# Shaping a minibinder for the Cupriavidus ferric uptake regulation protein

Target sequence: MLMNVAQPSHTPRSRRGTPPASDWLENRNAAVRNDPDALLKELVSRRGLPPTEARLLVLRILRDDTDGHMSAEQLCRALVKQDFATGVSTFKSAIYDLNLAGVLSRVIAPLNSNRAQALYEIADKPWHRHLYCTGCERLIEICDEVIEQRISHQFAVAGLTQANLDFARAGKCLACANAESVHG

Starting binder, 67 residues: MRFEGLTPEQREIYRELLRTIREAREFGMSDELARDLLEAFDRSRREGRSRRALRWHIDIAAMFRDR

This is the structural model for those sequences.
């Protein structure tokens, strides 16, 4: 029985000036032990942004969330509930800057027939797709190399590069579908 | 929240917060976020937080005012 979904066929971005792999891994492990935000700082800095307090705060909220997909409003609610008193007046700008730089990716989830919601996630995974239940609003990640290979092929045929954006495909989970037919 | 329990400075900030929330609600801010902001403002006020800390809630609401 296969336990893993196939990985996307995209070629990872090249890195400049990295030390040999073994030294790099040891240096990263040591940095994480000394600074719990070290990996987040690297994600931000790798994309050319200073790791300001606001940017790290956005990433920390996403990292700590069980689902890891949050709208701008959900991020703000989490921030407000943390009894945060610093002048993080640039929180919305931080979300926008992180997304524009590619530190965050966006998923468009259809709320209903006329409305959609942008959800953000940290872009530290291979490219993947999303499914969305219109009943309970659960977002499901699918990492299927065959799907990604087929999609990549079609982008290439059309002469397009893929944007760092996904549109979730809508459906209903078994629980929500059963709730609609409870009379049976 | 009662105006009588606020200093003149806190009252000024509170009025601006309410106005900013009203504007943000026109652009789709949820009832839940509006409520959370007002509760957080009141908590910060009761704790004796600075003007900058109290105004922070206005900054959050303003993020949603024009989108």
């Amino acid at each position: 029985m296969l336990m893993n979904v196939a990985q996307p066929s995209h070629t990872p971005r090249s890195r400049r000036g990295t030390p040999p792999a073994s030294d790099w891994l040891e240096n990263r492990n040591a940095a994480v032990r000394n600074d719990p935000d070290a990996l987040l700082k690297e994600l931000v800095s790798r994309r050319g942004l200073p790791p300001t307090e606001a940017r790290l705060l956005v990433l920390r909220i996403l990292r700590d969330d069980t689902d890891g997909h949050m709208s701008a409003e959900q991020l703000c609610r989490a921030l407000v509930k943390q009894d945060f008193a610093t002048g993080v007046s640039t929180f919305k700008s931080a979300i926008y800057d992180l997304n524009l730089a590619g530190v965050l990716s966006r998923v468009i989830a259809p709320l209903n027939s006329n409305r959609a919601q942008a959800l953000y996630e940290i872009a530290d995974k291979p490219w993947h797709r999303h499914l969305y239940c219109t009943g309970c609003e659960r977002l499901i990640e699918i990492c299927d190399e065959v799907i990604e290979q087929r999609i990549s092929h079609q982008f290439a045929v059309a002469g397009l590069t893929q944007a760092n954006l996904d549109f979730a495909r809508a459906g209903k989970c078994l629980a929500c579908a059963n709730a609609e037919s409870v009379h049976g | 929240m009662r105006f009588e329990g606020l200093t003149p400075e806190q009252r000024e900030i509170y009025r601006e917060l309410l106005r900013t929330i009203r504007e943000a609600r026109e652009f789709g801010m949820s009832d839940e976020l509006a409520r959370d902001l007002l509760e957080a403002f009141d908590r910060s006020r009761r704790e004796g937080r600075s003007r900058r800390a109290l105004r922070w809630h206005i900054d959050i609401a303003a993020m949603f005012r024009d989108r």

The site is a largely helical patch on the target. Its Cys76, Leu79, Val80, Phe84 and Val88 offer nonpolar surface, accompanied by the charged Glu73, Arg77, Asp83 and Lys92. The binder meets it with its second and third helices and nearby loops.

All structures here are computed models, and all outcomes are predictions drawn from them, not measurements. Each variant carries binder mutations made to the incumbent, the best design so far.

## 1. What happens with proline in place of Leu33 and valine in place of Phe64?

Prediction: The variant ranks lower and is discarded. Leu33, in helix 2, rests on target Glu73 and Arg77, while Phe64, in helix 3, covers target Ala72, Glu73 and Cys76. The variant has no reliable pose. Proline disrupts helices and valine offers less surface, so either could be responsible.

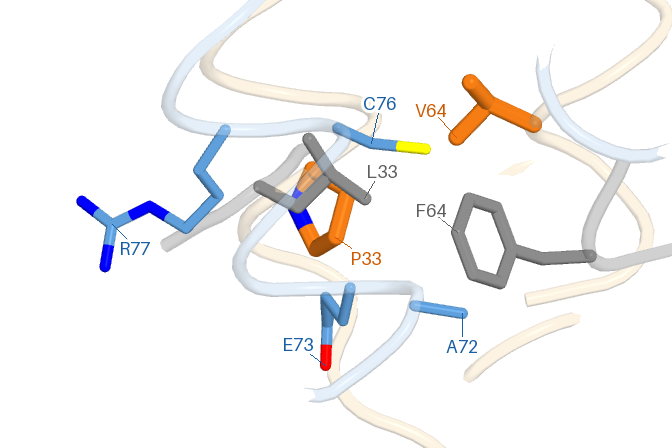
Pro33 and Val64 overlaid on the earlier pose near target Ala72, Glu73, Cys76 and Arg77, with old side chains gray, new ones orange and target residues blue. In every panel, a dashed line is a polar contact in that particular model; the text counts only contacts that most of the models share.

## 2. How does glycine in place of Asp36 fare?

Prediction: It is expected to hurt, so Asp36 stays. This helix 2 aspartate forms a salt bridge with target Arg77. Glycine removes the charge and tends to loosen helices, which may be why no dependable pose emerges.

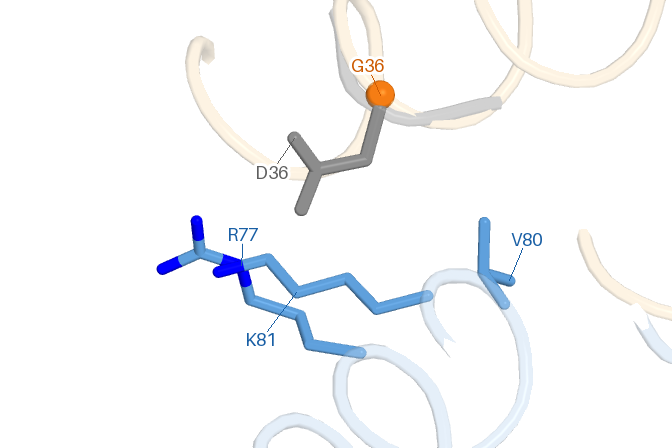
Glycine replacing Asp36, overlaid on the earlier pose near target Arg77, Val80 and Lys81.

## 3. What about phenylalanine in place of His57 and glutamate in place of Asp59?

Prediction: This is a better predicted binder and becomes the incumbent. Neither original helix 3 residue touches the target steadily, nor does Phe57 here. Glu59, longer than aspartate and better suited to a helix, reaches target Val88. Binder Arg43 loses its salt bridge with target Asp83. The new packing may help, but neither mutation can be credited separately.

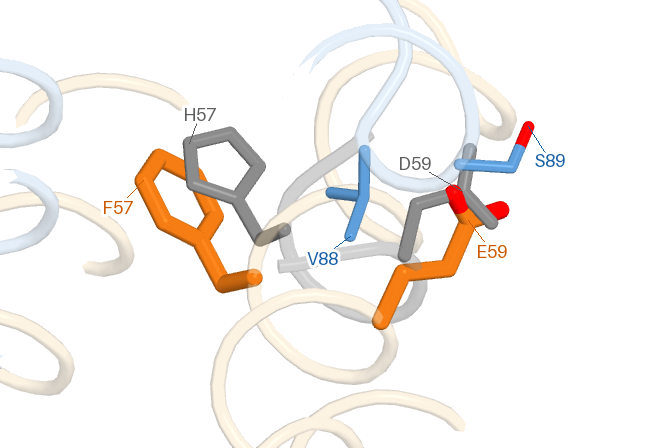
Phe57 and Glu59, shown with target Val88 and Ser89.

## 4. What does phenylalanine in place of Leu33 do?

Prediction: It ranks far lower, and leucine remains. The packing against target Glu73 and Arg77 gives way to an uncertain pose. The larger ring may not fit among its present neighbours.

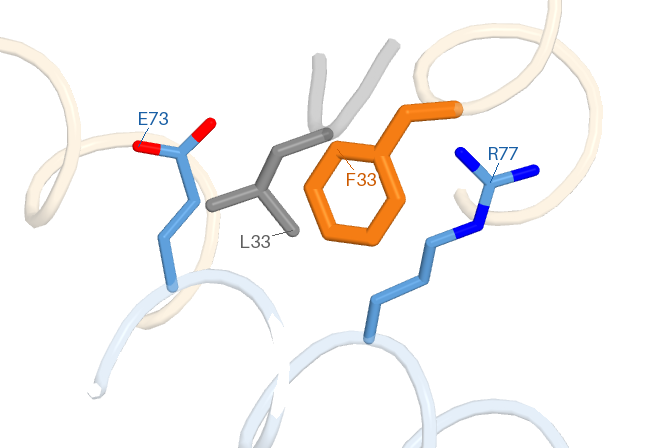
Phenylalanine replacing Leu33 beside target Glu73 and Arg77.

## 5. How does tryptophan in place of Ile60 compare?

Prediction: It underperforms badly in silico and is dropped. Ile60, in helix 3, lies against target Val88, a natural pairing of branched nonpolar groups. Tryptophan leaves the complex without a trustworthy pose, plausibly because it is too bulky.

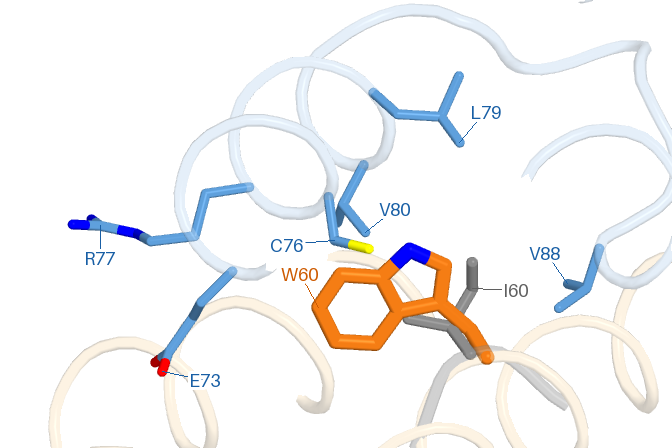
Tryptophan replacing Ile60, overlaid on the earlier pose near target Cys76, Val80 and Val88.

## 6. What follows from lysine in place of Leu33?

Prediction: The variant is far inferior by the score, so Leu33 stays. Leucine packs against target Glu73 and Arg77, whereas lysine yields no convincing pose. Although lysine could pair with the glutamate, its charge may be repelled by the arginine or costly to bury.

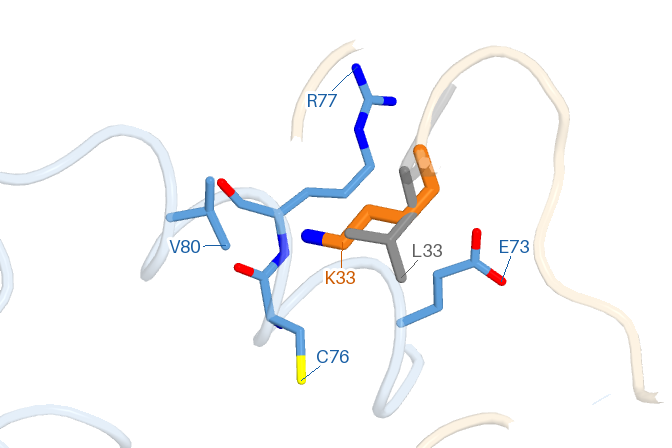
Lysine replacing Leu33, overlaid on the earlier pose near target Glu73, Cys76, Arg77 and Val80.

## 7. What about leucine in place of Trp56 and histidine in place of Phe64?

Prediction: The pair is expected to hurt greatly and is set aside. Trp56, in helix 3, spans target Leu79, Val80, Phe84 and Val88 and hydrogen-bonds to the backbone of target Thr86. Leucine is smaller and its side chain cannot make that bond, while histidine brings polarity to the spot facing target Ala72, Glu73 and Cys76. Either might explain the uncertain pose.

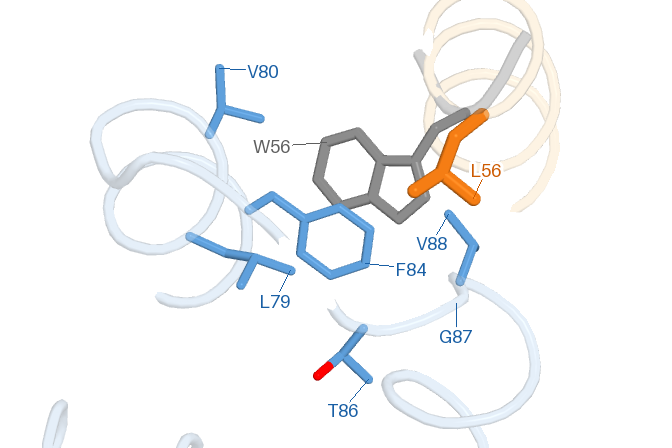
Leucine replacing Trp56, overlaid on the earlier pose near target Leu79, Val80, Phe84, Thr86 and Val88.

## 8. How does lysine in place of Glu59 fare?

Prediction: It is a much poorer predicted binder, and Glu59 stays. Glutamate leans on target Val88, but with lysine no firm pose appears. Both have long side chains, so the reversed charge is a suspect, though the contacts show no charged target partner.

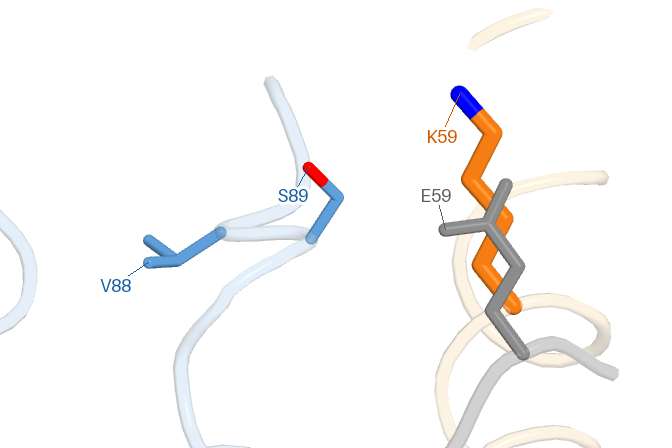
Lysine replacing Glu59 near target Val88 and Ser89.

## 9. What happens with aspartate in place of Ser30 and isoleucine in place of Leu37?

Prediction: The variant ranks far lower and is discarded. Ser30, in a loop, hydrogen-bonds to target Glu73 through both backbone and side chain, while Leu37, in helix 2, only grazes target Val80. No reliable pose remains. Aspartate could repel the glutamate, but isoleucine may share the blame.

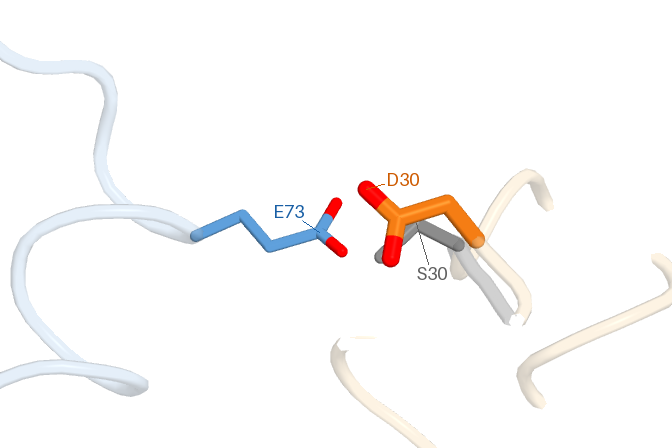
Aspartate replacing Ser30, overlaid on the earlier pose beside target Glu73.

## 10. What does tyrosine in place of Glu59 do?

Prediction: It is far inferior by the score, leaving the incumbent unchanged. Glutamate's contact with target Val88 gives way to an unsettled pose. Tyrosine and lysine both remove the acid, suggesting that negative charge matters here, although ring bulk could also interfere.

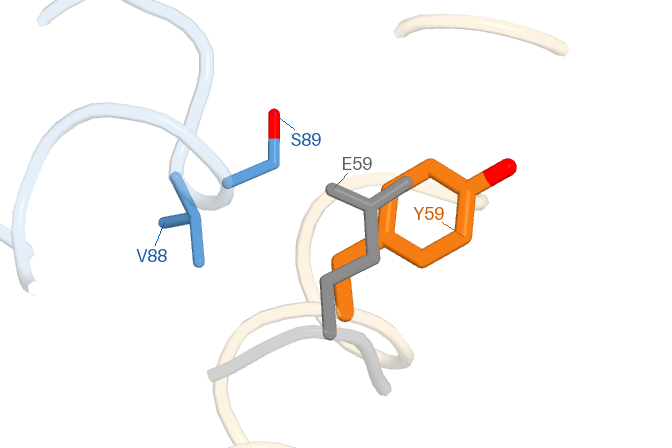
Tyrosine replacing Glu59 near target Val88 and Ser89.

## 11. How does phenylalanine in place of Leu37 compare?

Prediction: It underperforms heavily in silico and is dropped. Leucine just brushes target Val80, and phenylalanine gives no dependable pose. So light a contact does not explain the loss, though the ring might crowd the interface or the binder's own core.

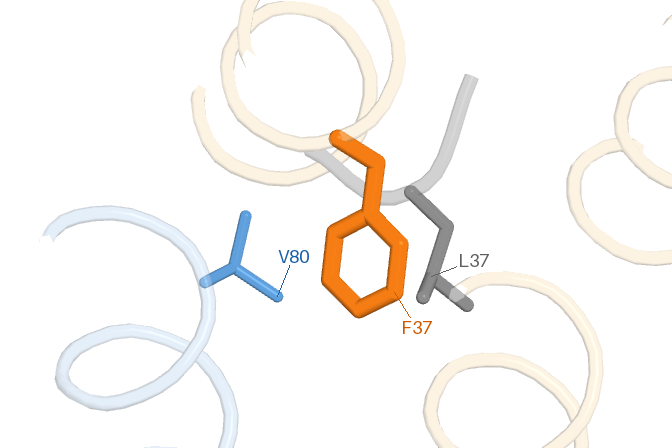
Phenylalanine replacing Leu37 near target Val80.

## 12. What follows from leucine in place of Phe64?

Prediction: The variant is superior by the score and becomes the incumbent. Where phenylalanine covers target Ala72, Glu73 and Cys76, leucine touches only Cys76, and binder Arg67 gains a salt bridge with target Glu73. A smaller, nonpolar, helix-friendly residue may let the surfaces settle together more comfortably. The earlier valine and histidine here came with other mutations, so they cannot be compared directly.

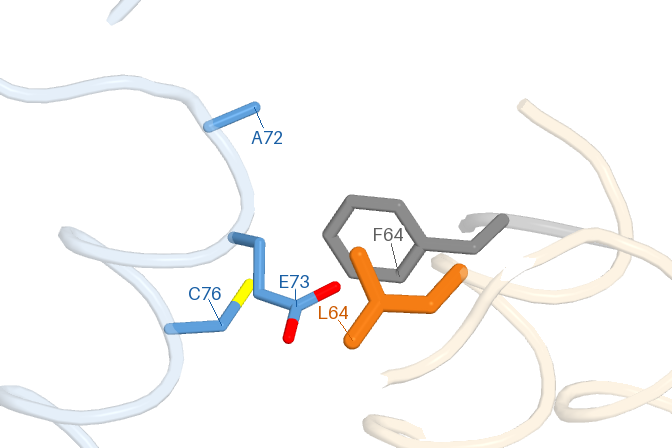
Leucine replacing Phe64 beside target Ala72, Glu73 and Cys76.

## 13. What about leucine in place of Ser30 and lysine in place of Glu59?

Prediction: This is a far poorer predicted binder and is set aside. Leucine lacks the hydroxyl that bonds to target Glu73, and lysine replaces the glutamate resting on target Val88. The pose becomes uncertain. Lys59 alone was already very damaging, so this says little about Leu30.

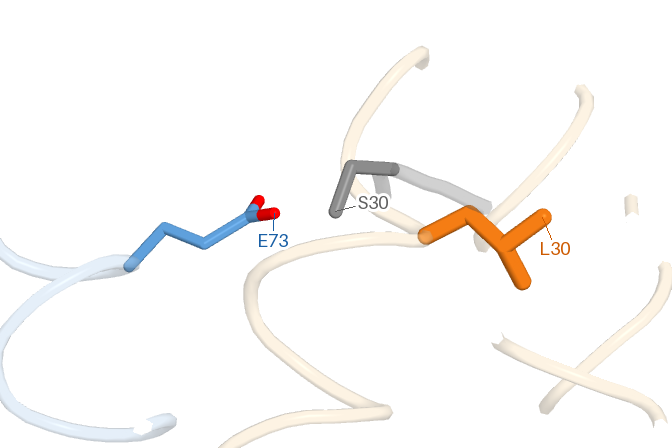
Leucine replacing Ser30, overlaid on the earlier pose beside target Glu73.

## 14. What happens with asparagine in place of Glu32 and tyrosine in place of Trp56?

Prediction: The pair ranks much lower and is not kept. Glu32, in helix 2, packs on target Arg77, and asparagine is shorter and uncharged. Tyrosine remains aromatic but may not reproduce tryptophan's broad nonpolar contact or its bond to the target's Thr86 backbone. With no credible pose, the cause stays open.

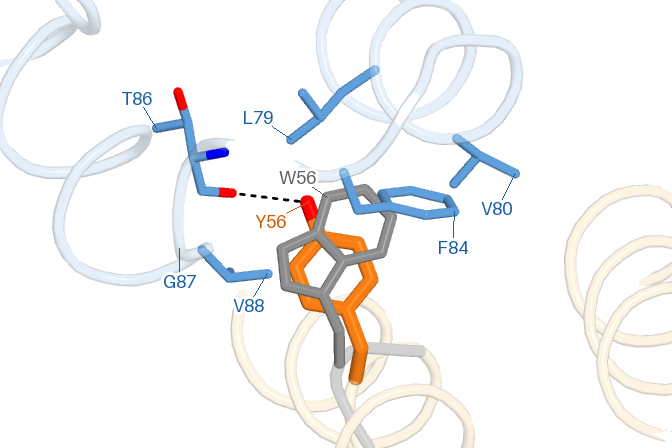
Tyrosine replacing Trp56 near target Leu79, Val80, Phe84, Thr86 and Val88.

## 15. How do isoleucine in place of Trp56 and serine in place of Arg67 fare?

Prediction: They are expected to hurt severely, so neither is kept. Isoleucine lacks the ring that covers the target's nonpolar patch and bonds to its Thr86 backbone. Serine, at the binder's tail, cannot maintain the salt bridge with target Glu73. Either loss could account for the unreliable pose.

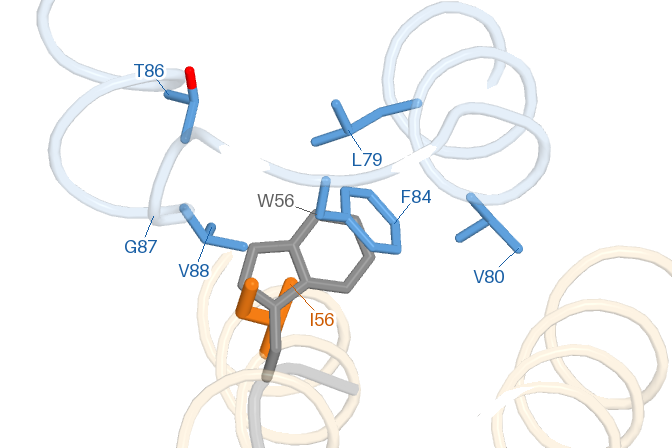
Isoleucine replacing Trp56 near target Leu79, Val80, Phe84, Thr86 and Val88.

## 16. What does phenylalanine in place of Leu33 do in the current incumbent?

Prediction: It outperforms the incumbent in silico and takes over. Phe33 keeps leucine's contacts with target Glu73 and Arg77 and extends to Cys76 and Val80. Binder Arg49, Ile60 and Leu64 gain packing on target Phe84, Cys76 and Ala72 respectively, while binder Arg67 loses its salt bridge.

This variant differs from variant 4 only in having leucine at position 64. Since positions 33 and 64 both face target Glu73 and Cys76, the likely explanation is that two phenylalanines crowd each other, whereas leucine leaves room for the ring.

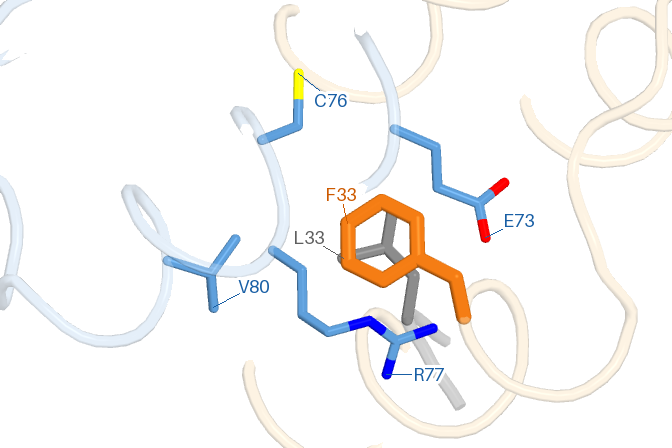
Phenylalanine replacing Leu33 beside target Glu73, Cys76, Arg77 and Val80.

## 17. What about leucine in place of Phe33 and tryptophan in place of Arg49?

Prediction: The variant ranks far lower and is discarded. Leu33 keeps target Glu73, Cys76 and Arg77 but loses Val80. In the binder's loop, Trp49 packs on target Phe84 and Ala85 but forfeits arginine's salt bridge with Asp83.

Binder Leu37 gains contact with target Val80, and binder Arg43 bonds to that residue's backbone. However, binder Ala53 leaves target Phe84, and binder Trp56 loses both target Val80 and the Thr86 hydrogen bond. Undoing the previous gain probably contributes, and the lost polar contacts may add to the cost.

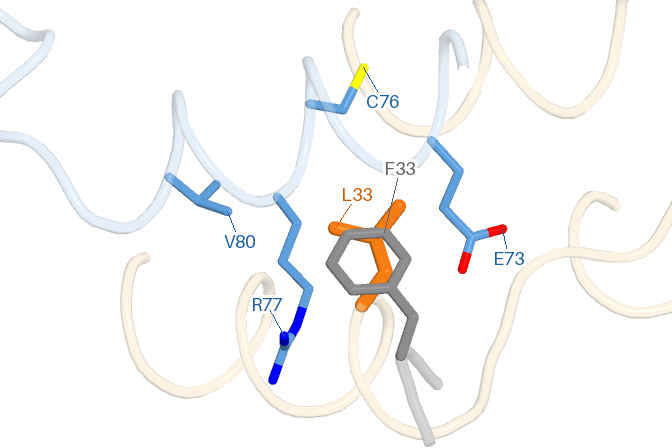
Leucine replacing Phe33 beside target Glu73, Cys76, Arg77 and Val80.

## What does this target want from a binder?

The best design is variant 16, which carries Phe33, Phe57, Glu59 and Leu64. It ranks far above the starting binder and has a confidently modelled interface.

Final sequence: MRFEGLTPEQREIYRELLRTIREAREFGMSDEFARDLLEAFDRSRREGRSRRALRWFIEIAAMLRDR

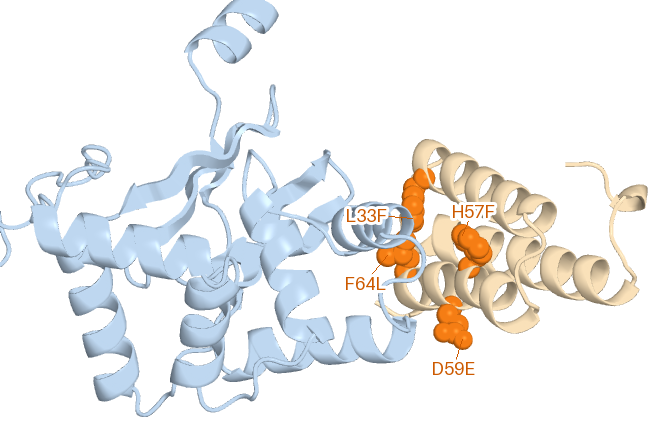
The final complex, with the target pale blue, the binder pale orange and side chains that differ from the start as orange spheres.

The predictions favor a closely fitted nonpolar centre. Binder Phe33, Ile60, Met63 and Leu64 gather around target Cys76, with the ring at 33 favored when leucine occupies 64. Binder Trp56 covers target Leu79, Val80, Phe84 and Val88 and bonds to the Thr86 backbone. Every variant replacing it ranks far lower, though each carries another mutation. Binder Ala53 and Phe57 also meet target Phe84 in the final model.

Around that centre, the predictions favor matched polar partners: binder Ser30 for target Glu73, binder Asp36 for target Arg77, and binder Arg49 for target Asp83. Of these, only Asp36 is tested alone. Binder position 59, beside target Val88, does best with glutamate.

In the binder, the models argue against lysine at 33, glycine at 36, phenylalanine at 37, lysine or tyrosine at 59, tryptophan at 60, and phenylalanine at both 33 and 64 together.